Reshaping a minibinder against an Akkermansia ArsR family protein

A cysteine lay amid the binding site on the target, a bacterial regulatory protein of the ArsR family from Akkermansia, on a helical surface that mixed nonpolar and charged side chains. All structures and outcomes here were computed rather than measured, and real binding may differ.

Target sequence: MLAELAVFFKMLSEPVRLRLLSSICTEGEATVGELVERLQIQQSVASKHLKLLFESGFVGKKPDKGRTLYFLPDDTLCDLCGLAAEKIMSRATYYRELLDGAAPRSEGV

Starting binder, 65 residues: PPLTDAEKRSNVSTLYGMAVAHRKRQVRRRLAGTGDEARIQAEQDEAERQTRAEAERYLAEVLAQ

Predicted starting complex, target first:
């Protein structure tokens, strides 16, 4: 029960896999070559992590004109990661406001 | 080891991409029934502008650490 949930989040805990997922979320389906070019990572690194994502059911793949396109089967991962990204980007401001007390204040410039 | 400024920028770009894609999807889900593509585009553009401002502020905070 909780072990399966832990494995699910462990797949998302790798920055390279998050970058791959972000690229597919924002640009749609992509080949290994497109992901390599966009992210400026080695092809062996991209292929390794895409294989892990595919074997875990996080991404699908389909043939296209002699290439393999990787895609997200639904919006669930993109929604989850998008909400987490929003939370992370807002935490520094929220934390500073809590330390400042009842009202937001301007830090020095 | 500590992240370089280039790595910090790359990481924030990833967060931005995920957040903006999600927010644009939410706009389309909310407004799909209207059929008003101009309004959908305008609200998606506003969501992108707001998400970019948040990401830029967050990046500034991370670089200042």
């Amino acid at each position: 029960m909780l072990a399966e949930l832990a494995v699910f989040f462990k797949m998302l805990s790798e920055p390279v896999r998050l970058r791959l997922l972000s690229s597919i979320c924002t640009e749609g389906e992509a080949t290994v070559g497109e992901l390599v070019e966009r992210l400026q990572i080695q092809q062996s690194v991209a292929s390794k992590h895409l294989k892990l994502l595919f074997e875990s059911g996080f991404v699908g793949k389909k043939p296209d004109k002699g290439r393999t396109l990787y895609f997200l089967p639904d919006d669930t991962l993109c929604d989850l990661c998008g909400l987490a990204a929003e939370k992370i980007m807002s935490r520094a401001t929220y934390y500073r406001e809590l330390l400042d007390g009842a009202a937001p204040r301007s830090e020095g410039v | 080891p500590p992240l370089t400024d280039a790595e910090k920028r790359s990481n924030v770009s990833t967060l931005y991409g995920m957040a903006v894609a999600h927010r644009k999807r939410q706009v389309r889900r909310r407004l799909a029934g209207t059929g008003d593509e101009a309004r959908i585009q305008a609200e998606q553009d506003e969501a992108e502008r707001q998400t970019r401002a948040e990401a830029e502020r967050y990046l500034a905070e991370v670089l200042a650490q």

On the binder's first helix, Thr14 met the target's Arg19 and Ser22, Leu15 rested against its Ala85, Ile88 and Met89, and Met18 lay on its Leu18, Ser22 and that cysteine, Cys81. Further along, binder His22, Arg23, Arg25 and Arg29 faced an acidic stretch formed by target Asp75, Asp79 and Glu86. From the second helix, Arg57 hydrogen-bonded to target Thr93, and Tyr58 covered target Ile88 and Met89. Each mutant was made from, and compared with, the working design, meaning the best binder up to that point.

Arg29Gly + Tyr58Gln + Glu61Leu made predicted binding weaker. Glycine gave up the salt bridges from Arg29 to target Asp75 and Asp79. Gln58 traded the tyrosine's packing for a hydrogen bond to target Arg96, which Leu61 also touched. Elsewhere, binder His22 lost target Asp79, while new contacts formed with target Arg19 and Met89. Lost charge pairing and glycine's poor fit in a helix may both have contributed. The starting design was kept.

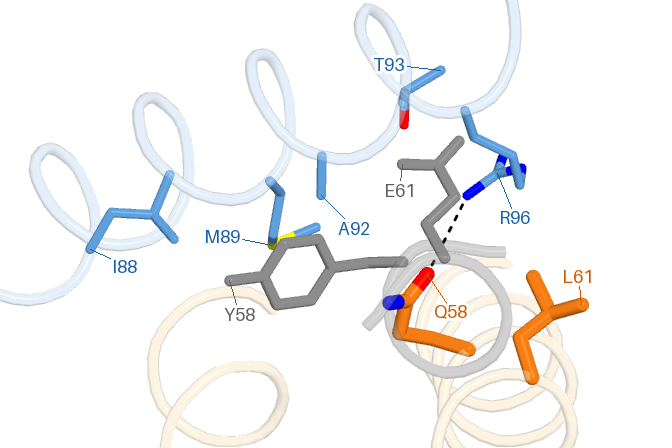
Tyr58Gln + Glu61Leu, with old side chains in gray, new ones in orange, and target Ile88, Met89, Ala92, Thr93 and Arg96 in blue. Here and below, any dashes link polar atoms that lie close in one sampled model; the text follows the consensus of the predictions, so the two can differ.

With Pro1Ser + His22Arg + Gln50Glu, binding was expected to increase. Binder positions 1 and 50 made no lasting target contact before or after. Arg22 lost the histidine's hydrogen bond to target Asp79, but still lay along target Asp79, Gly82 and Leu83 and added a salt bridge to Glu86. Binder Tyr58 and Glu61 also settled against target Ala92. A long, positive side chain plausibly suited this acidic stretch, although it was not tested alone. All three replacements entered the working design.

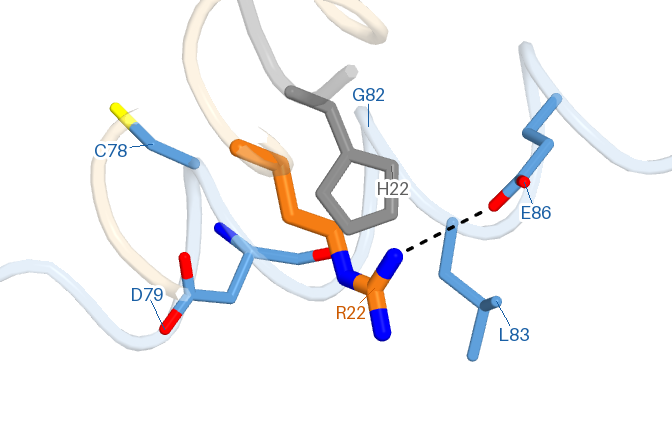
His22Arg beside target Cys78, Asp79, Gly82, Leu83 and Glu86.

Tyr58Glu + Glu61Arg was worth a look, because it impaired modelled binding. Glu58 no longer held target Ile88, Met89 and Ala92, a nonpolar patch with little to offer a carboxylate. Arg61 replaced packing against target Ala92 with a positive charge close to target Arg96. Repulsion, lost packing or both could have been responsible.

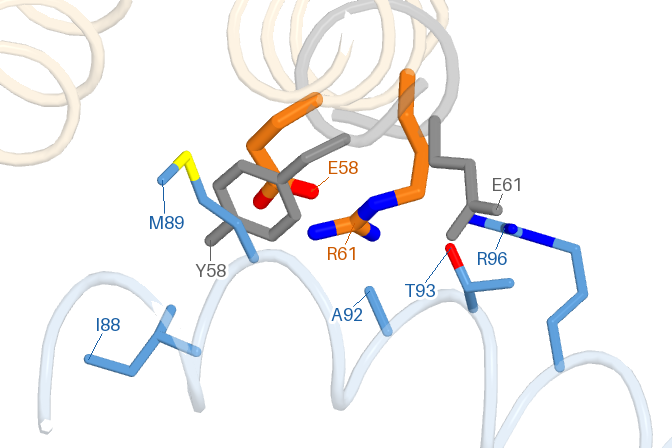
Tyr58Glu + Glu61Arg with target Ile88, Met89, Ala92 and Arg96.

Val27Ile + Glu61Trp left predicted binding about the same. Neither valine nor isoleucine at binder position 27 engaged the target, and Trp61 leaned on target Ala92 as glutamate had. The large ring apparently found nothing more to hold, and the pair was not carried forward.

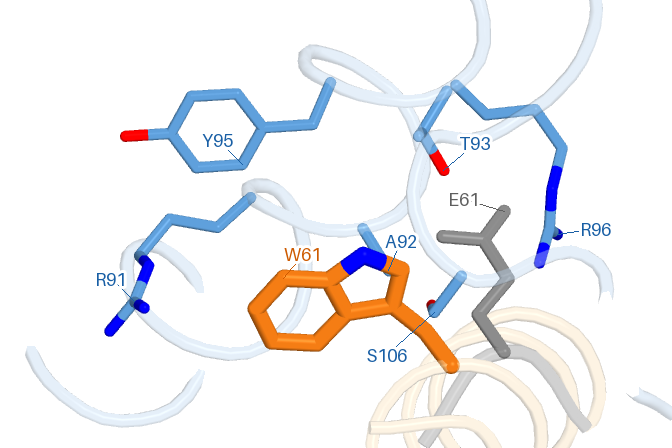
Glu61Trp near target Ala92, Thr93, Tyr95 and Arg96.

Once Arg22Leu + Arg25Tyr + Arg29Ser was introduced, binding was expected to fall sharply. These arginines had formed salt bridges with target Glu86, Asp79 and Asp75. The mutant could not be placed reliably on the target, so its new contacts were unknown. Removing so much positive charge opposite an acidic surface was a likely cause.

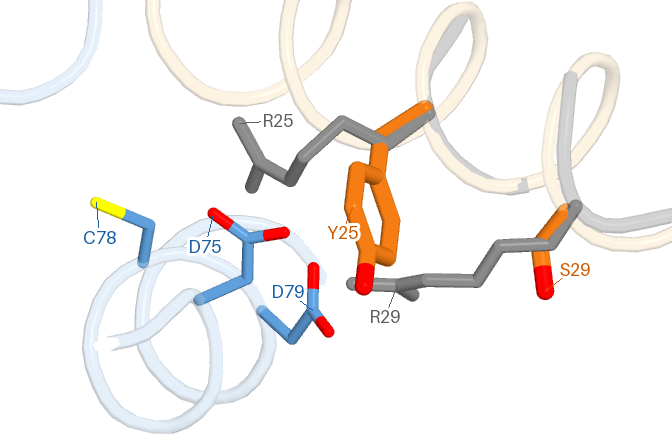
Arg25Tyr + Arg29Ser, overlaid on the earlier design's pose, with target Asp75, Cys78 and Asp79.

Thr14Val + Leu15Lys deserved attention, because it greatly impaired predicted binding. Val14 only grazed target Arg19 and Ser22, as threonine did in the working design. Lys15 occupied the leucine's place against target Ala85, Ile88 and Met89. The neighbours were unchanged, but bringing a charge into a nonpolar patch without a partner is usually costly, which may explain the drop.

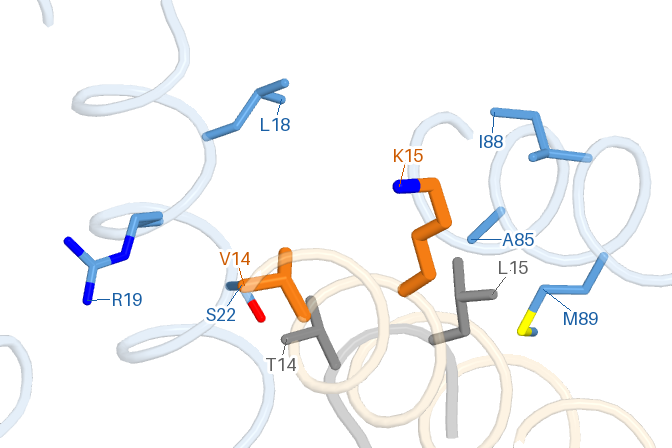
Thr14Val + Leu15Lys with target Arg19, Ser22, Ala85, Ile88 and Met89.

Ala19Val + Tyr58Asn made little difference to computed binding. Val19 pressed against target Ala85, Glu86 and Met89, which alanine had scarcely reached, while Asn58 left the nonpolar patch to pack against and hydrogen-bond with target Tyr95. The binder shifted, bringing its Lys8 to target Glu97 and Asp100 and its Arg9 to the backbone of target Gly101, while its Leu15, Arg22 and Arg23 each lost some packing. Gains and losses may have cancelled, and the working design stayed as it was.

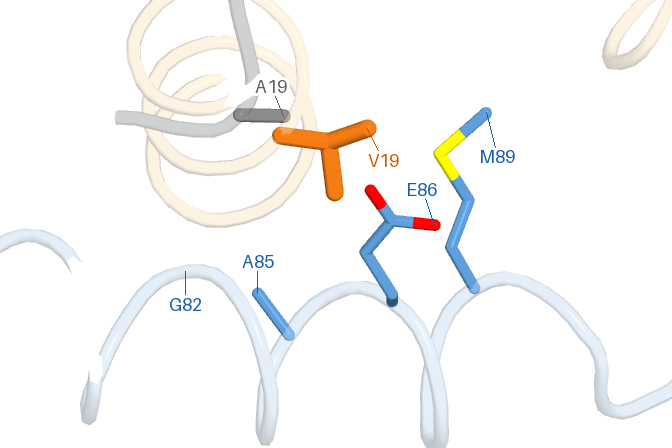
Ala19Val beside target Gly82, Ala85, Glu86 and Met89.

With Tyr16Asp + Arg22His, binding was expected to decrease. Asp16, like the tyrosine, only brushed target Met89. His22 recovered its hydrogen bond to target Asp79 but lost the packing on target Leu83 and the salt bridge to Glu86. This fitted a preference for arginine at binder position 22, although the new aspartate could also have carried a cost.

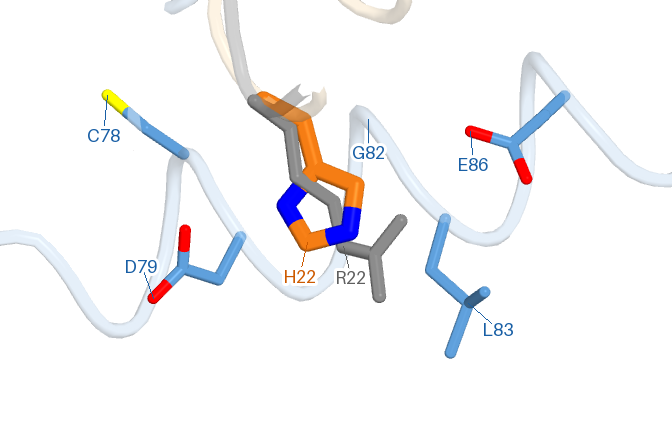
Arg22His with target Asp79, Gly82, Leu83 and Glu86.

Arg29Trp was instructive, because it weakened predicted binding on its own. The salt bridges to target Asp75 and Asp79 gave way to a glancing contact with Asp75, and binder Glu61 came away from target Ala92. This suggested that bulk could not stand in for positive charge at binder position 29.

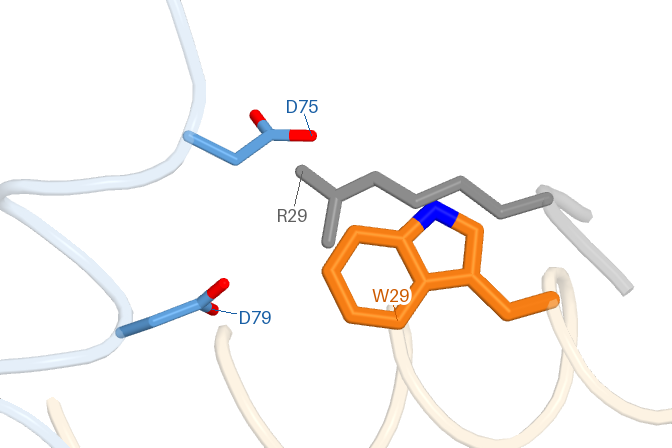
Arg29Trp opposite target Asp75 and Asp79.

Tyr16Val + Met18His + Gln65Trp made modelled binding much weaker. Val16 remained at the fringe of target Met89, and Trp65 lost the glutamine's faint contact with target Arg96. His18 kept the methionine's packing on target Ser22 and Cys81, added target Leu21 and hydrogen-bonded to the backbone of target Leu18. Binder Ala21 also reached target Cys25. These contacts did not explain the loss, though partly burying a polar imidazole was one possible cost.

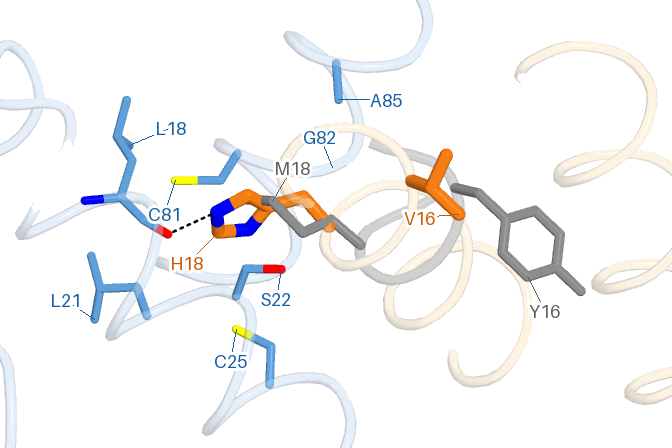
Tyr16Val + Met18His with target Leu18, Leu21, Ser22, Cys25 and Cys81.

After Gln44Leu, binding was expected to stay roughly level. This position on the binder's second helix had no persistent target contact with either side chain, and the replacement was not kept.

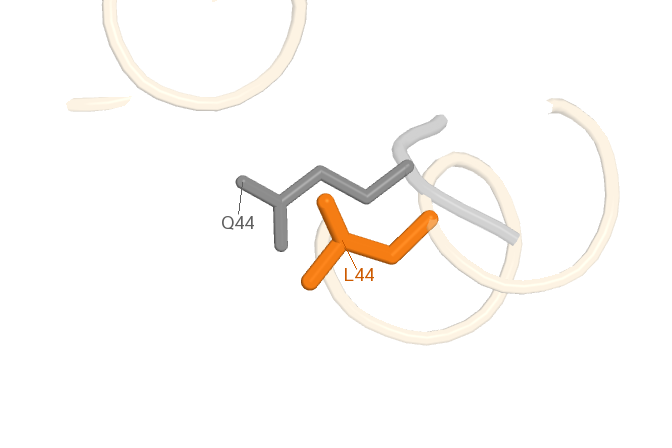
Gln44Leu, with no target residue near enough to be drawn.

Met18Phe merited a look, because it improved predicted binding. Where methionine had touched target Ser22 and Cys81, phenylalanine spread across target Leu18, Leu21, Ser22, Cys25 and Cys81, with a backbone hydrogen bond to Ser22. Nearby, binder Thr14 gained packing on target Leu18, binder Ala21 met target Cys25, and binder Arg25 added a salt bridge to target Asp75. The flat, nonpolar ring probably filled this pocket more fully, without histidine's polarity. As the only replacement, Phe18 could take the credit, and it joined the working design.

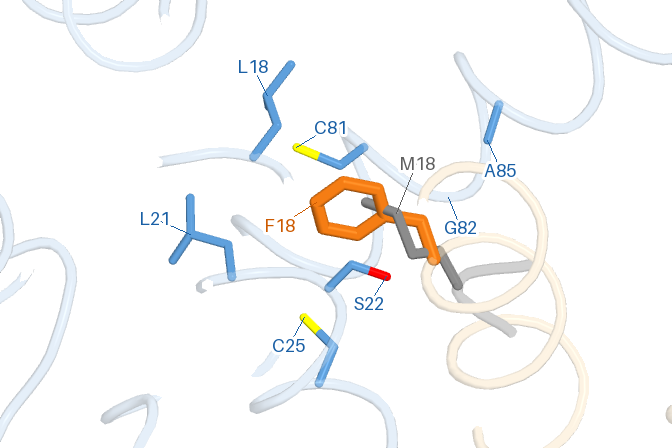
Met18Phe among target Leu18, Leu21, Ser22, Cys25 and Cys81.

Leu15Phe + Tyr16Phe + Phe18Trp made computed binding far weaker. Phe15 kept the leucine's partners, target Ala85, Ile88 and Met89, while Phe16 had no stable contact. Trp18 reached target Cys78 but lost target Leu18 and the backbone hydrogen bond to Ser22. Binder Thr14 also lost its packing on target Leu18 and Arg19 and its own backbone hydrogen bond to Ser22. The larger rings at binder positions 15 and 18 may have lifted this part of the helix away.

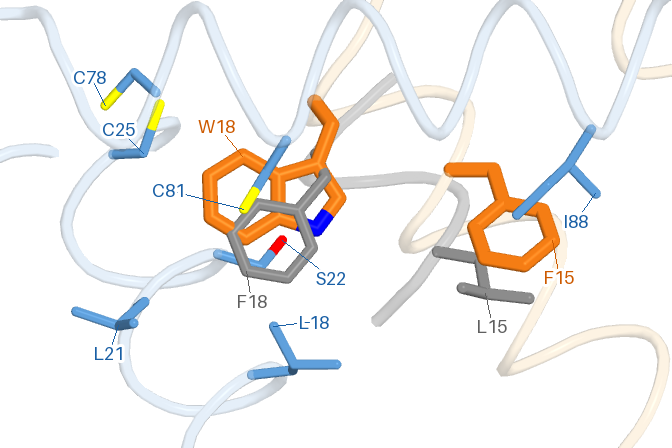
Leu15Phe + Phe18Trp with target Leu18, Ser22, Cys78, Cys81 and Ile88.

With Ala38Glu, binding was expected to remain about level. Neither residue at this position on the second helix engaged the target, so the added charge presumably had little to act on. Alanine was retained.

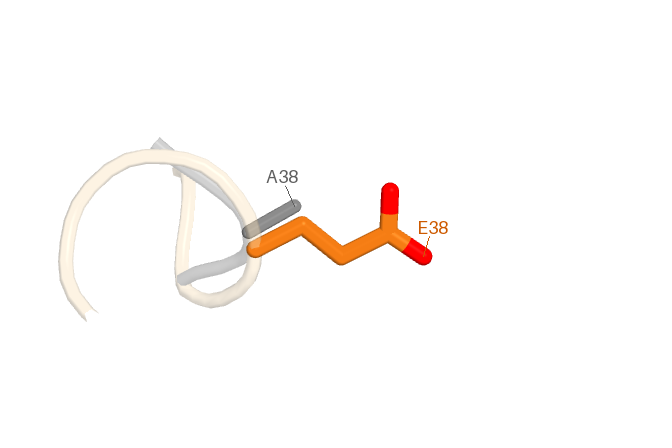
Ala38Glu, with no target residue close enough to show.

Phe18Leu + Ala21Phe + Arg25Ser was of interest, because it impaired predicted binding. Leucine at binder position 18 held only target Ser22 and Cys81, and binder Thr14 slipped off target Leu18. Phe21 extended the alanine's contacts with target Cys25 and Thr26 to Asp75 and Cys78, while Ser25 hardly reached the target aspartates that arginine had paired with. A less well filled pocket was a plausible cause, but the three effects could not be separated.

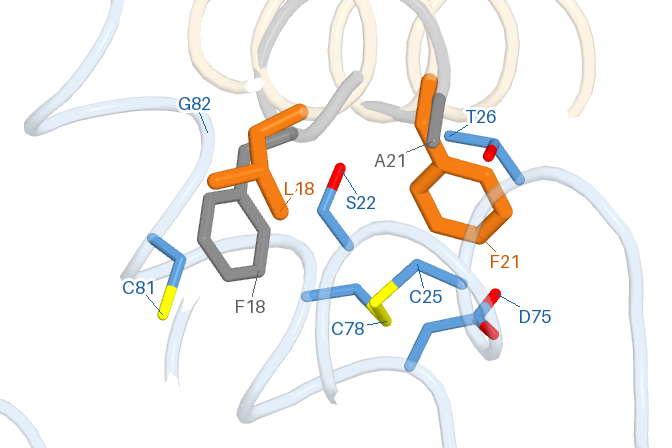
Phe18Leu + Ala21Phe with target Ser22, Cys25, Thr26, Asp75, Cys78 and Cys81.

Arg23Gln + Arg25Leu made predicted binding stronger. Arg23 had merely rested against target Glu86 in the working design, whereas Gln23 hydrogen-bonded to it. Leu25 still packed against target Asp75 but gave up target Cys78 and the salt bridges to Asp75 and Asp79, so the contacts did not fully explain the gain. Thinning a crowded row of arginines may have eased repulsion within the helix, while binder Arg22 and Arg29 still paired with the target's acids. Both replacements were kept.

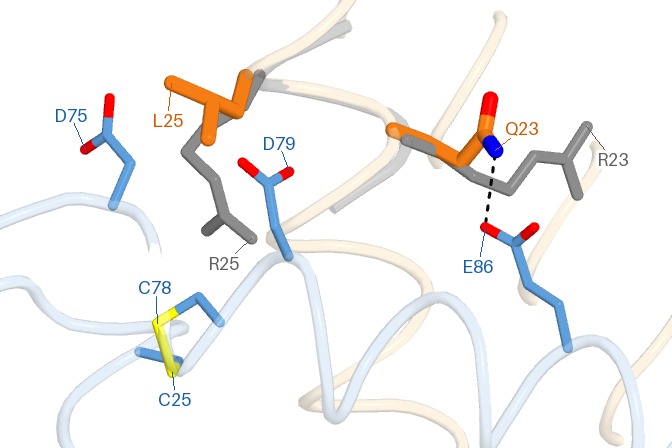
Arg23Gln + Arg25Leu with target Asp75, Cys78, Asp79 and Glu86.

That mutant was the best design overall and was predicted to bind far better than the start. It carried Pro1Ser + Met18Phe + His22Arg + Arg23Gln + Arg25Leu + Gln50Glu.

Final binder sequence: SPLTDAEKRSNVSTLYGFAVARQKLQVRRRLAGTGDEARIQAEQDEAERETRAEAERYLAEVLAQ

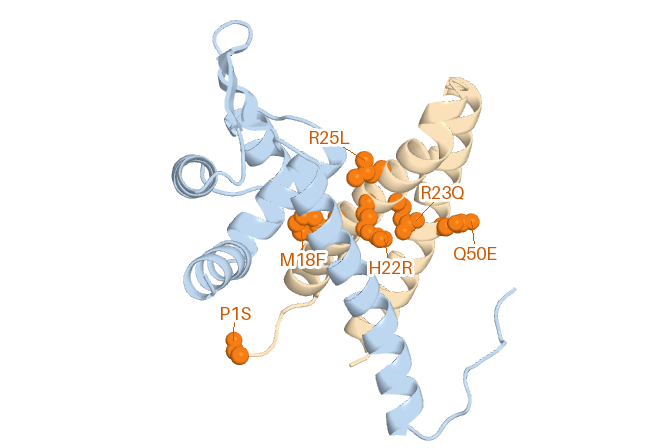
The final complex, with the target in pale blue, the binder in pale orange and side chains that differ from the start as orange spheres.

The predictions favored a binder whose first helix combined nonpolar anchors with well placed positive charges. The clearest preferences, each supported by a single replacement, were phenylalanine at binder position 18, in the pocket around target Leu21, Cys25 and Cys81, and arginine at position 29, opposite target Asp75 and Asp79. Combined replacements also pointed to leucine at binder position 15, against target Ala85, Ile88 and Met89, and arginine at 22, reaching target Glu86. With those arginines present, neutral Gln23 and Leu25 were favored as a pair. Binder Thr14, beside target Arg19 and Ser22, and binder Tyr58, over target Ile88, Met89 and Ala92, rounded out the interface, though one shifted pose tolerated losing the tyrosine.

The changes to avoid, mostly inferred from mutants with several replacements, were a charge or a larger ring at binder position 15, a polar, smaller or bulkier residue in place of Phe18, a positive charge beside target Arg96, and wholesale removal of the arginines facing the target's acidic stretch.